# Replacements in a nanobody against an Rrf2 family regulator

The target is an Rrf2 family transcriptional regulator from an unclassified Treponema.

Target sequence: MVSAGTKYGLRFAVELAIRWGEGPIDAASAAKKRGIPESYLRKIASALRKTGLVAADRGQAGGYRLNLPPSSISVLDIYDALETPGSVPAGKPDPVDACWESFERELRERLGGTSLEDIARSFPEGPSDWNI

Starting nanobody binder, numbered sequentially along its chain: QVQLVESGGGVVQAGGSLRLSCAASGSGVIINLMAWYRQAPGNVRRLVAAISQDGRIKNYEDSVRGRFTISRDNAENTVSLQMNSLKPEDTAIYYCNVPYDSLDTGSSYNSWGQGTQVTVSS

This is the structural model for those sequences.
């Protein structure tokens, strides 16, 4: 249901959350630490930067940080940045399609209820203040 | 370089409403993320709400969720914060923000407005 790119994108965002407050983080280092294949890295960084949630350091290649506190960024935000929504032609909905849309709506609700902080707290090296 | 001008602050009774507005200078500039922060006396500046360019991402501090609504007008590069059910603890200077690297041109600095005072009397 969720693409590999989105799963790896979430790993990247969580690493930035774990290091919240450390300034820009080297992308290759973060990818190595979280087992993110290099082939996904450019797409992930580009998509997350386009949302404004992730900033790149213009003075040094590969440095990234979150622009909002980890507590204010949801897994849904990462999902929406990286997943391309399926298109369904406008018109009469088929009951099978409505069933799938109901499942997707439930998934989105659960993704929106989980923050990057919620995930990052499972790691021992998180920051002392998730909201600064 | 983006200049931000806030408006809409003032004094209001508890339970009342205010609408803050912030205009970003520069037509044709695409701004990926715009935010509101606030700073109460003696405290650090903290996030209140943020909104992405396409409006799909709207983030709120827990204490304001359900009471405040962030919105934006991309044609005018304007972000607004509708504040309902105001409480004395909402008293603060409210700042408009365009975070680092949030312009399509790759701006290298956070941009902040001058701030607008919101005072909620009990």
């Amino acid at each position: 249901m969720v693409s590999a790119g989105t799963k790896y994108g979430l790993r990247f965002a969580v690493e930035l959350a774990i290091r919240w407050g450390e300034g820009p983080i080297d992308a290759a280092s973060a990818a190595k630490k979280r087992g993110i294949p290099e082939s996904y890295l450019r797409k992930i960084a580009s998509a997350l930067r386009k949302t404004g949630l992730v900033a790149a350091d213009r003075g040094q290649a590969g440095g990234y940080r979150l622009n909002l506190p980890p507590s204010s960024i949801s897994v849904l935000d990462i999902y929406d940045a990286l997943e391309t929504p399926g298109s369904v032609p406008a018109g009469k909905p088929d009951p099978v399609d409505a069933c799938w849309e109901s499942f997707e709506r439930e998934l989105r609700e659960r993704l929106g209820g989980t923050s990057l902080e919620d995930i990052a707290r499972s790691f021992p090296e998180g920051p002392s203040d998730w909201n600064i | 370089q983006v200049q931000l001008v806030e408006s809409g602050g003032g004094v209001v009774q508890a339970g009342g409403s205010l609408r803050l507005s912030c205009a970003a200078s520069g037509s044709g500039v695409i701004i990926n993320l715009m935010a509101w922060y606030r700073q109460a006396p003696g405290n650090v500046r903290r996030l209140v709400a943020a909104i992405s360019q396409d409006g799909r991402i709207k983030n709120y501090e827990d204490s304001v969720r359900g009471r405040f609504t962030i919105s934006r007008d991309n044609a005018e590069n304007t972000v607004s914060l509708q504040m309902n059910s105001l409480k004395p603890e909402d008293t603060a200077i409210y700042y408009c923000n365009v975070p680092y690297d949030s312009l399509d041109t790759g701006s290298s600095y956070n941009s902040w407005g001058q701030g607008t005072q919101v005072t909620v009397s009990s």

All structures and binding changes here are computed predictions, not measurements.

## Trial 1: G to Q at position 106

Problem: The backbone of binder G106, in CDR3, hydrogen-bonds to target R58. Is predicted binding gained or reduced with glutamine?

Solution: Reduced, so the starting design remains the running best. Q106 has no stable contact, while binder S102 gains hydrogen bonds to the backbone of target A56 and R58. The loop may settle into a less favorable arrangement.

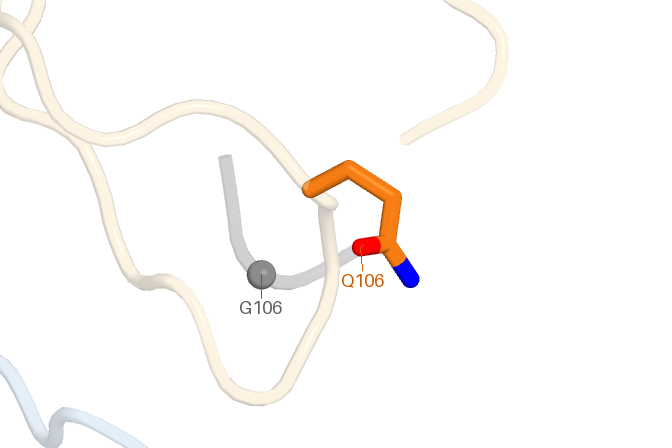
G to Q at position 106, with the old binder overlaid on the new pose (old residue gray, new orange, target residues blue whenever drawn). Each close-up shows one of several predicted models, with close polar atoms joined by dashes; the discussion ignores those that don't recur across predictions.

## Trial 2: Y to R at position 100

Problem: Binder Y100, in CDR3, rests against target A55, and its backbone hydrogen-bonds to target N67. Could arginine boost affinity?

Solution: No, it is predicted to reduce binding and is dropped. R100 makes a backbone hydrogen bond to target R65 instead, bringing two positive charges close. Repulsion and lost aromatic packing are plausible causes.

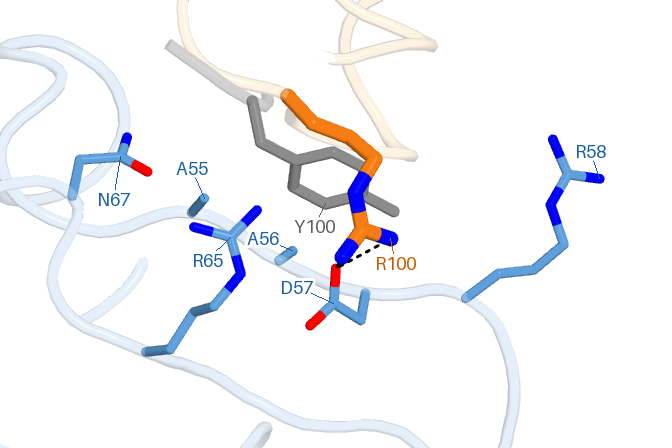
Y to R at position 100, near target A55, R65 and N67.

## Trial 3: N to G at position 32

Problem: Binder N32, in CDR1, lies against target K50. Would glycine be a step backward?

Solution: Yes, predicted binding worsens greatly, so N32 stays. G32 holds no contact, and binder I57 loses its packing against target L53. A side chain here may help seat the neighboring loops.

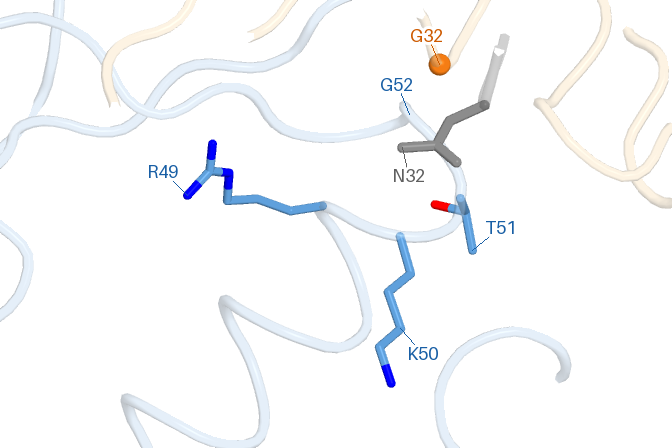
N to G at position 32, beside target R49 through G52.

## Trial 4: N to L at position 32, S to N at 52, P to A at 99, S to D at 107

Problem: Binder N32 meets target K50, and S52 in CDR2 grazes target T51. In CDR3, P99 rests on target N67 and S107 skims target R58. Can these replacements be regarded as beneficial?

Solution: Yes, they are predicted to help, and all enter the running best. N52 and D107 hydrogen-bond to the backbone of target T51 and R58, respectively, and binder N110 gains a bond to target R65. L32 only brushes the target, while A99 keeps proline's contact. The added hydrogen bonds may explain the gain, though no replacement is isolated.

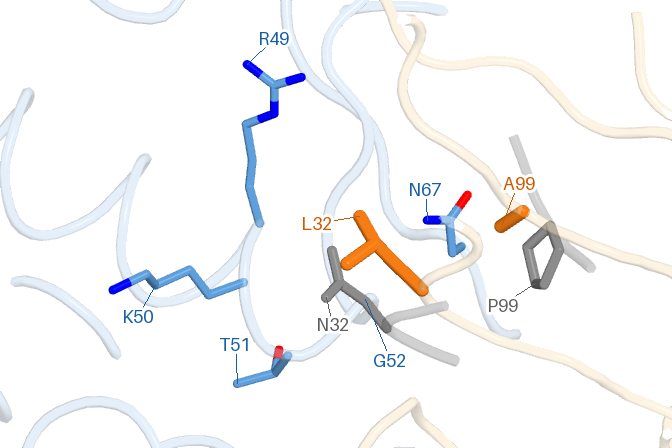
N to L at position 32 and P to A at 99, with target K50 and N67.

## Trial 5: L to H at position 33, I to N at 57, T to E at 105, D to E at 107

Problem: Binder L33 (CDR1) contacts target L68, and I57 (CDR2) contacts target T51 and L53. In CDR3, T105 grazes target R58, while D107 packs against it and bonds to its backbone. Does this set disrupt association?

Solution: Yes, predicted association is severely disrupted, and the set is dropped. No reliable bound arrangement emerges. Putting polar groups against the target's leucines may contribute.

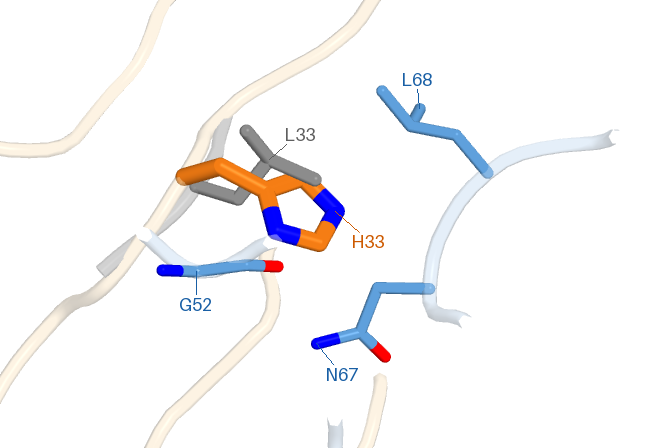
L to H at position 33, overlaid on the earlier pose near target G52, N67 and L68.

## Trial 6: D to Y at position 107

Problem: Binder D107 lies against target R58 and hydrogen-bonds to its backbone. Is predicted binding gained or reduced with tyrosine?

Solution: Gained, and Y107 joins the running best. It gives up the hydrogen bond but packs against both target D57 and R58. A broader contact surface probably helps, as may removing a negative charge near D57.

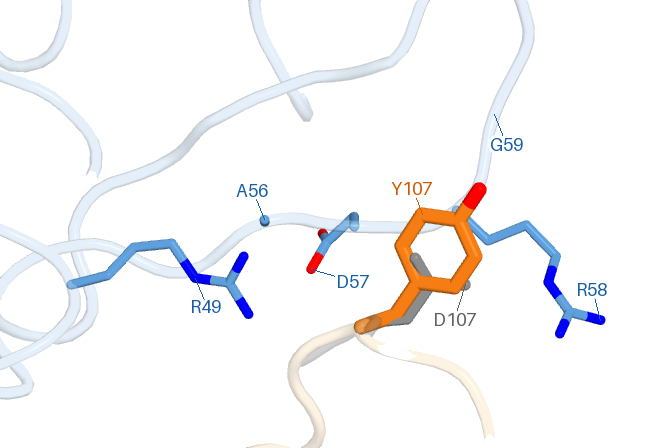
D to Y at position 107, beside target D57 and R58.

## Trial 7: I to H at position 57, A to E at 99, T to L at 105, Y to Q at 107

Problem: Binder I57 contacts target T51, L53 and D77, and Y107 covers target D57 and R58. Binder A99 and T105 skim target N67 and R58, respectively. Could these replacements boost affinity?

Solution: No, predicted binding falls sharply, and none is kept. The binder cannot be placed with confidence, perhaps because packing at positions 57 and 107 is disturbed at once.

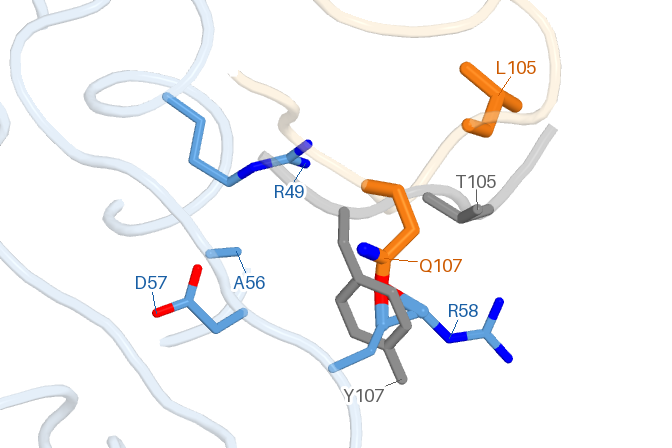
Y to Q at position 107 and T to L at 105, near target D57 and R58.

## Trial 8: G to E at position 106

Problem: In the running best, the backbone of G106 hydrogen-bonds to target R49. Would glutamate be a step backward?

Solution: No, the prediction is more like standing still, and G106 stays. E106 keeps the backbone bond and adds no salt bridge, which may explain why its charge matters little.

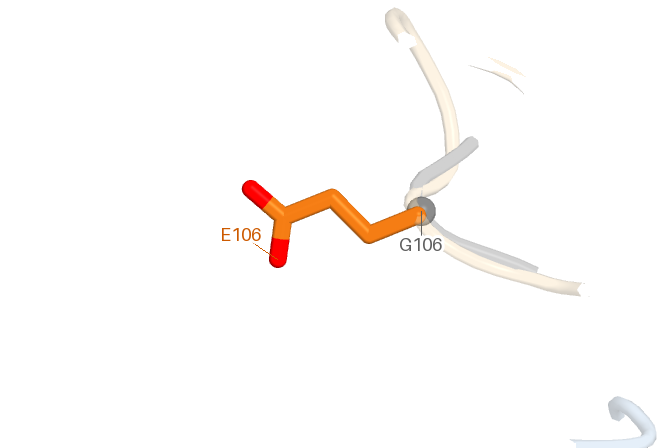
G to E at position 106, with no target residue close enough to draw.

## Trial 9: Y to G at position 109

Problem: Binder Y109, in CDR3, only brushes target R58. Can removing its ring be regarded as beneficial?

Solution: No, it is predicted to be inconsequential, and Y109 stays. G109 has no lasting contact. Binder A99 gains packing against target N67, while binder S108 loses a hydrogen bond to target R49. The ring appears dispensable.

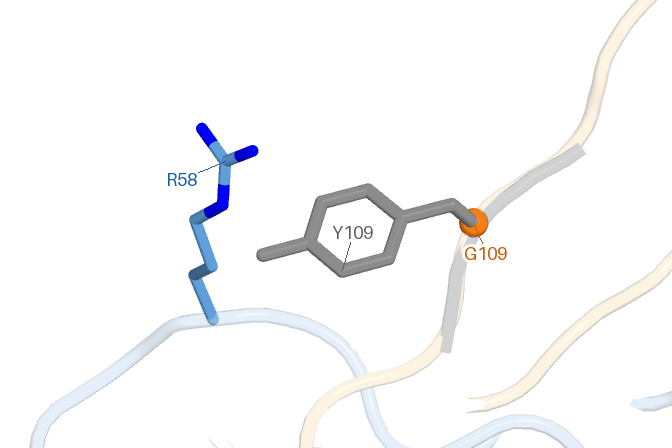
Y to G at position 109, near target R58.

## Trial 10: L to K at position 33

Problem: Binder L33 sits against target L68. Does lysine disrupt association?

Solution: Yes, modelled association suffers badly, so L33 stays. No dependable pose is found. This lone replacement suggests that the hydrophobic patch around target L68 accommodates a charge poorly.

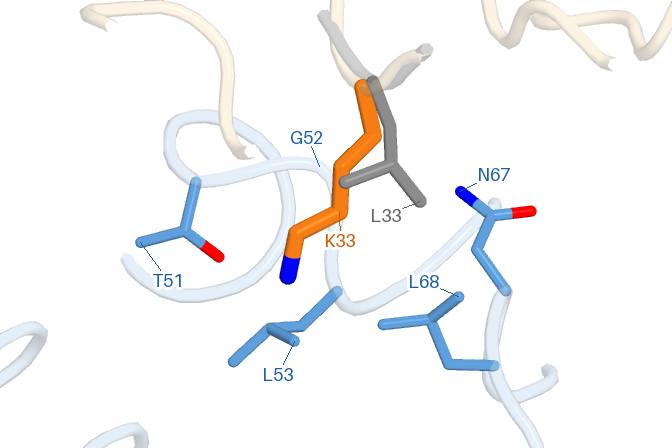
L to K at position 33, overlaid on the earlier pose near target G52, L53 and L68.

## Trial 11: G to F at position 106, Y to N at 107, S to R at 108

Problem: Binder G106 and S108 hydrogen-bond to target R49, and Y107 covers target D57 and R58. S108 also nestles against target A55 and A56, bonding to the latter's backbone. Is predicted binding gained or reduced with this CDR3 set?

Solution: Greatly reduced, and the set is dropped. The binder's placement becomes uncertain. Arginine may crowd serine's site and repel target R49, but the other replacements could also be responsible.

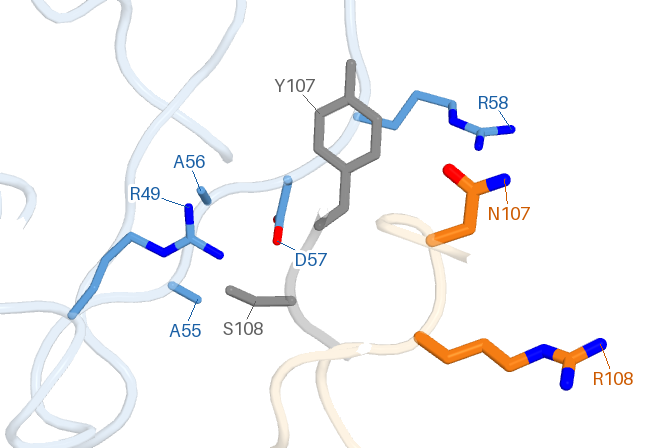
S to R at position 108 and Y to N at 107, overlaid on the earlier pose near target R49 and A55 through R58.

## Trial 12: L to V at position 32, L to I at 33, S to R at 108, Y to V at 109

Problem: Binder L32 skims target R49 through G52, L33 meets target L68, S108 grips target R49, A55 and A56, and Y109 grazes target R58. Could these replacements boost affinity?

Solution: No, binding is expected to drop steeply, and none is kept. No trustworthy pose emerges. R108, shared with the previous trial, is a suspect, although it is not tested alone.

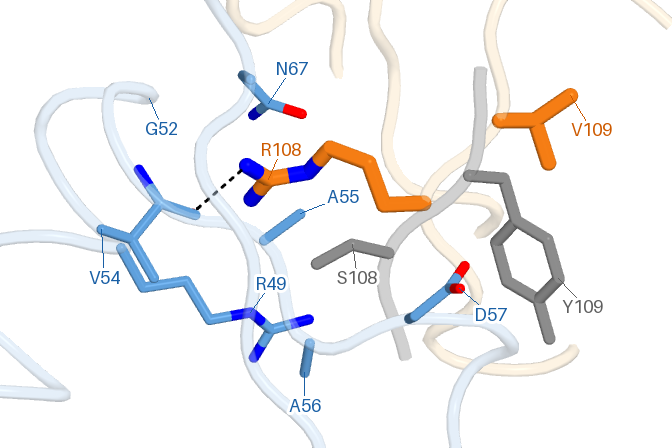
S to R at position 108 and Y to V at 109, near target R49, A55 and A56.

## Trial 13: G to E at position 55

Problem: Binder G55, in CDR2, has no consistent target contact. Would glutamate be a step backward?

Solution: No, predicted binding stands about still, and G55 stays. E55 also finds no partner, so the position probably lies outside the interface.

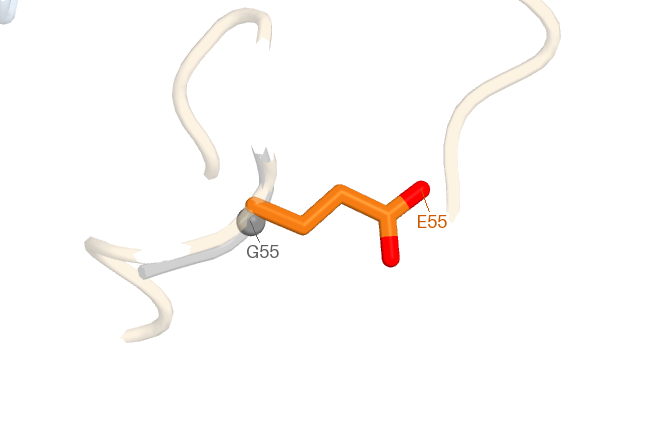
G to E at position 55, with no target residue close enough to draw.

## Trial 14: L to F at position 32, G to R at 106, Y to N at 107, S to Y at 108

Problem: Binder L32 brushes target R49 through G52, while binder G106, Y107 and S108 together hold target R49 and A55 through R58. Can this set be regarded as beneficial?

Solution: No, it is predicted to be highly detrimental and is dropped. The complex has no convincing arrangement. Bulk at position 108 and loss of the ring at 107 are possible causes that cannot be separated here.

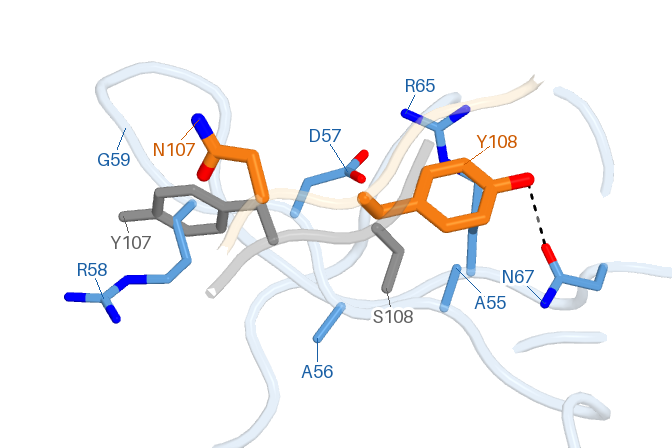
S to Y at position 108 and Y to N at 107, near target A55 through R58.

## Trial 15: Q to L at position 53, S to D at 102, N to S at 110

Problem: Binder Q53 (CDR2) and S102 (CDR3) lack stable contacts, while N110 (CDR3) hydrogen-bonds to target R65. Do these replacements disrupt association?

Solution: No, predicted association is essentially unaffected, and the running best stands. None of the new residues holds a contact, though binder A99 gains packing against target N67. The bond to target R65 seems expendable, or its loss is offset.

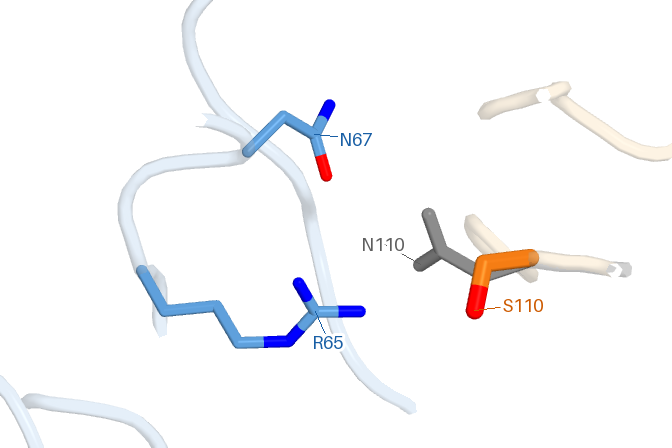
N to S at position 110, near target R65 and N67.

## Trial 16: G to A at position 106

Problem: Binder G106 bonds to target R49 through its backbone. Is predicted binding gained or reduced with alanine?

Solution: Neither; it is about unchanged, and G106 stays. Alanine, like glutamate, preserves the bond. Glutamine loses its backbone bond in the starting design, so keeping such a bond may matter more than side-chain identity.

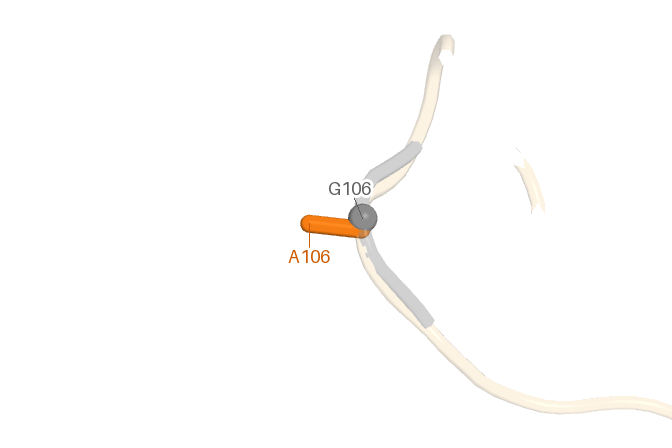
G to A at position 106, with no target residue close enough to draw.

## Trial 17: L to I at position 33, I to Y at 57, N to F at 59

Problem: Binder L33 contacts target L68, and I57 contacts target T51, L53 and D77. Binder N59, in CDR2, hydrogen-bonds to target D77 and the backbone of target S72. Could these replacements boost affinity?

Solution: Yes, they are predicted to boost binding, and all enter the running best. I33 touches target G52 and L68, and F59 rests on target S72. Y57 packs against target L53, L68 and D77 and hydrogen-bonds to target S72, including its backbone. Tyrosine's ring and hydroxyl plausibly suit this mixed surface, but the credit belongs to the set.

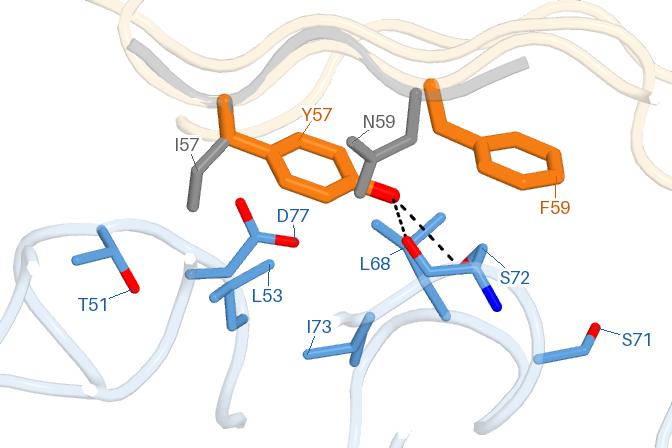
I to Y at position 57 and N to F at 59, among target L53, L68, S72 and D77.

## Trial 18: I to L at position 33, F to N at 59, Y to E at 107

Problem: Binder I33 meets target G52 and L68, F59 meets target S72, and Y107 covers target D57 and R58. Would these replacements be a step backward?

Solution: Yes, predicted binding worsens, and the running best stands. L33 keeps only target L68, N59 still touches target S72, and E107 keeps only target R58. Reduced packing and a negative charge near target D57 may both contribute.

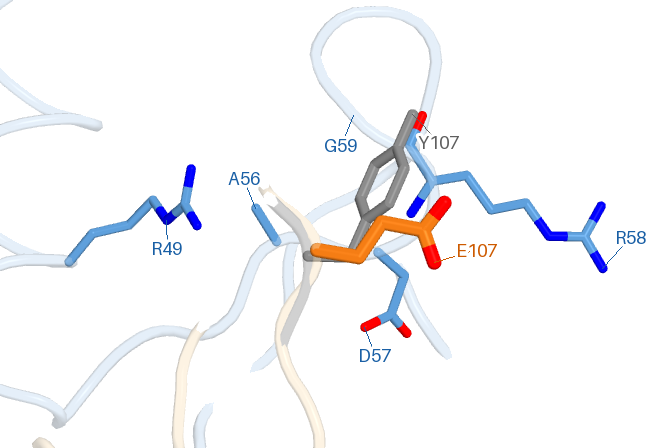
Y to E at position 107, beside target D57 and R58.

## The resulting design

The overall best comes from trial 17 and is predicted to bind far better than the start, with a confidently modelled interface. It carries L32, I33, N52, Y57, F59, A99 and Y107.

Final sequence: QVQLVESGGGVVQAGGSLRLSCAASGSGVIILIMAWYRQAPGNVRRLVAAINQDGRYKFYEDSVRGRFTISRDNAENTVSLQMNSLKPEDTAIYYCNVAYDSLDTGYSYNSWGQGTQVTVSS

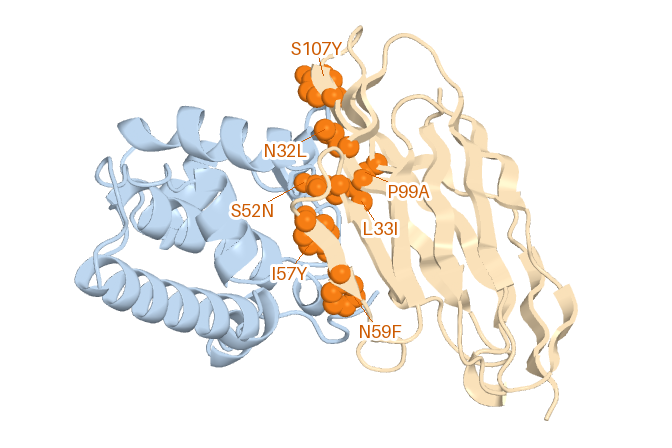
The whole final complex, with the target pale blue, the binder pale orange and side chains that differ from the start as orange spheres.

## What this target wants from a binder

The predictions favor hydrophobic cover for target L68, supplied by binder I33, Y57, A50 and framework L47. In CDR2, they favor aromatic residues at 57 and 59 and a hydrogen-bonding asparagine at 52, though each is supported only in combination.

In CDR3, they favor tyrosine at 107 against target D57 and R58, and a small serine at 108 bonding to the target strand at A56. Binder D101 and R46 add modelled salt bridges to target R49 and D129, respectively, but neither is tested.

The predictions disfavor glycine at binder position 32, lysine at 33, arginine at 100 and, in the starting design, glutamine at 106. Every set with a bulky residue at 108 also fares badly. Binder positions 53, 55, 102, 109 and 110 tolerate the replacements tried, with no predicted gain.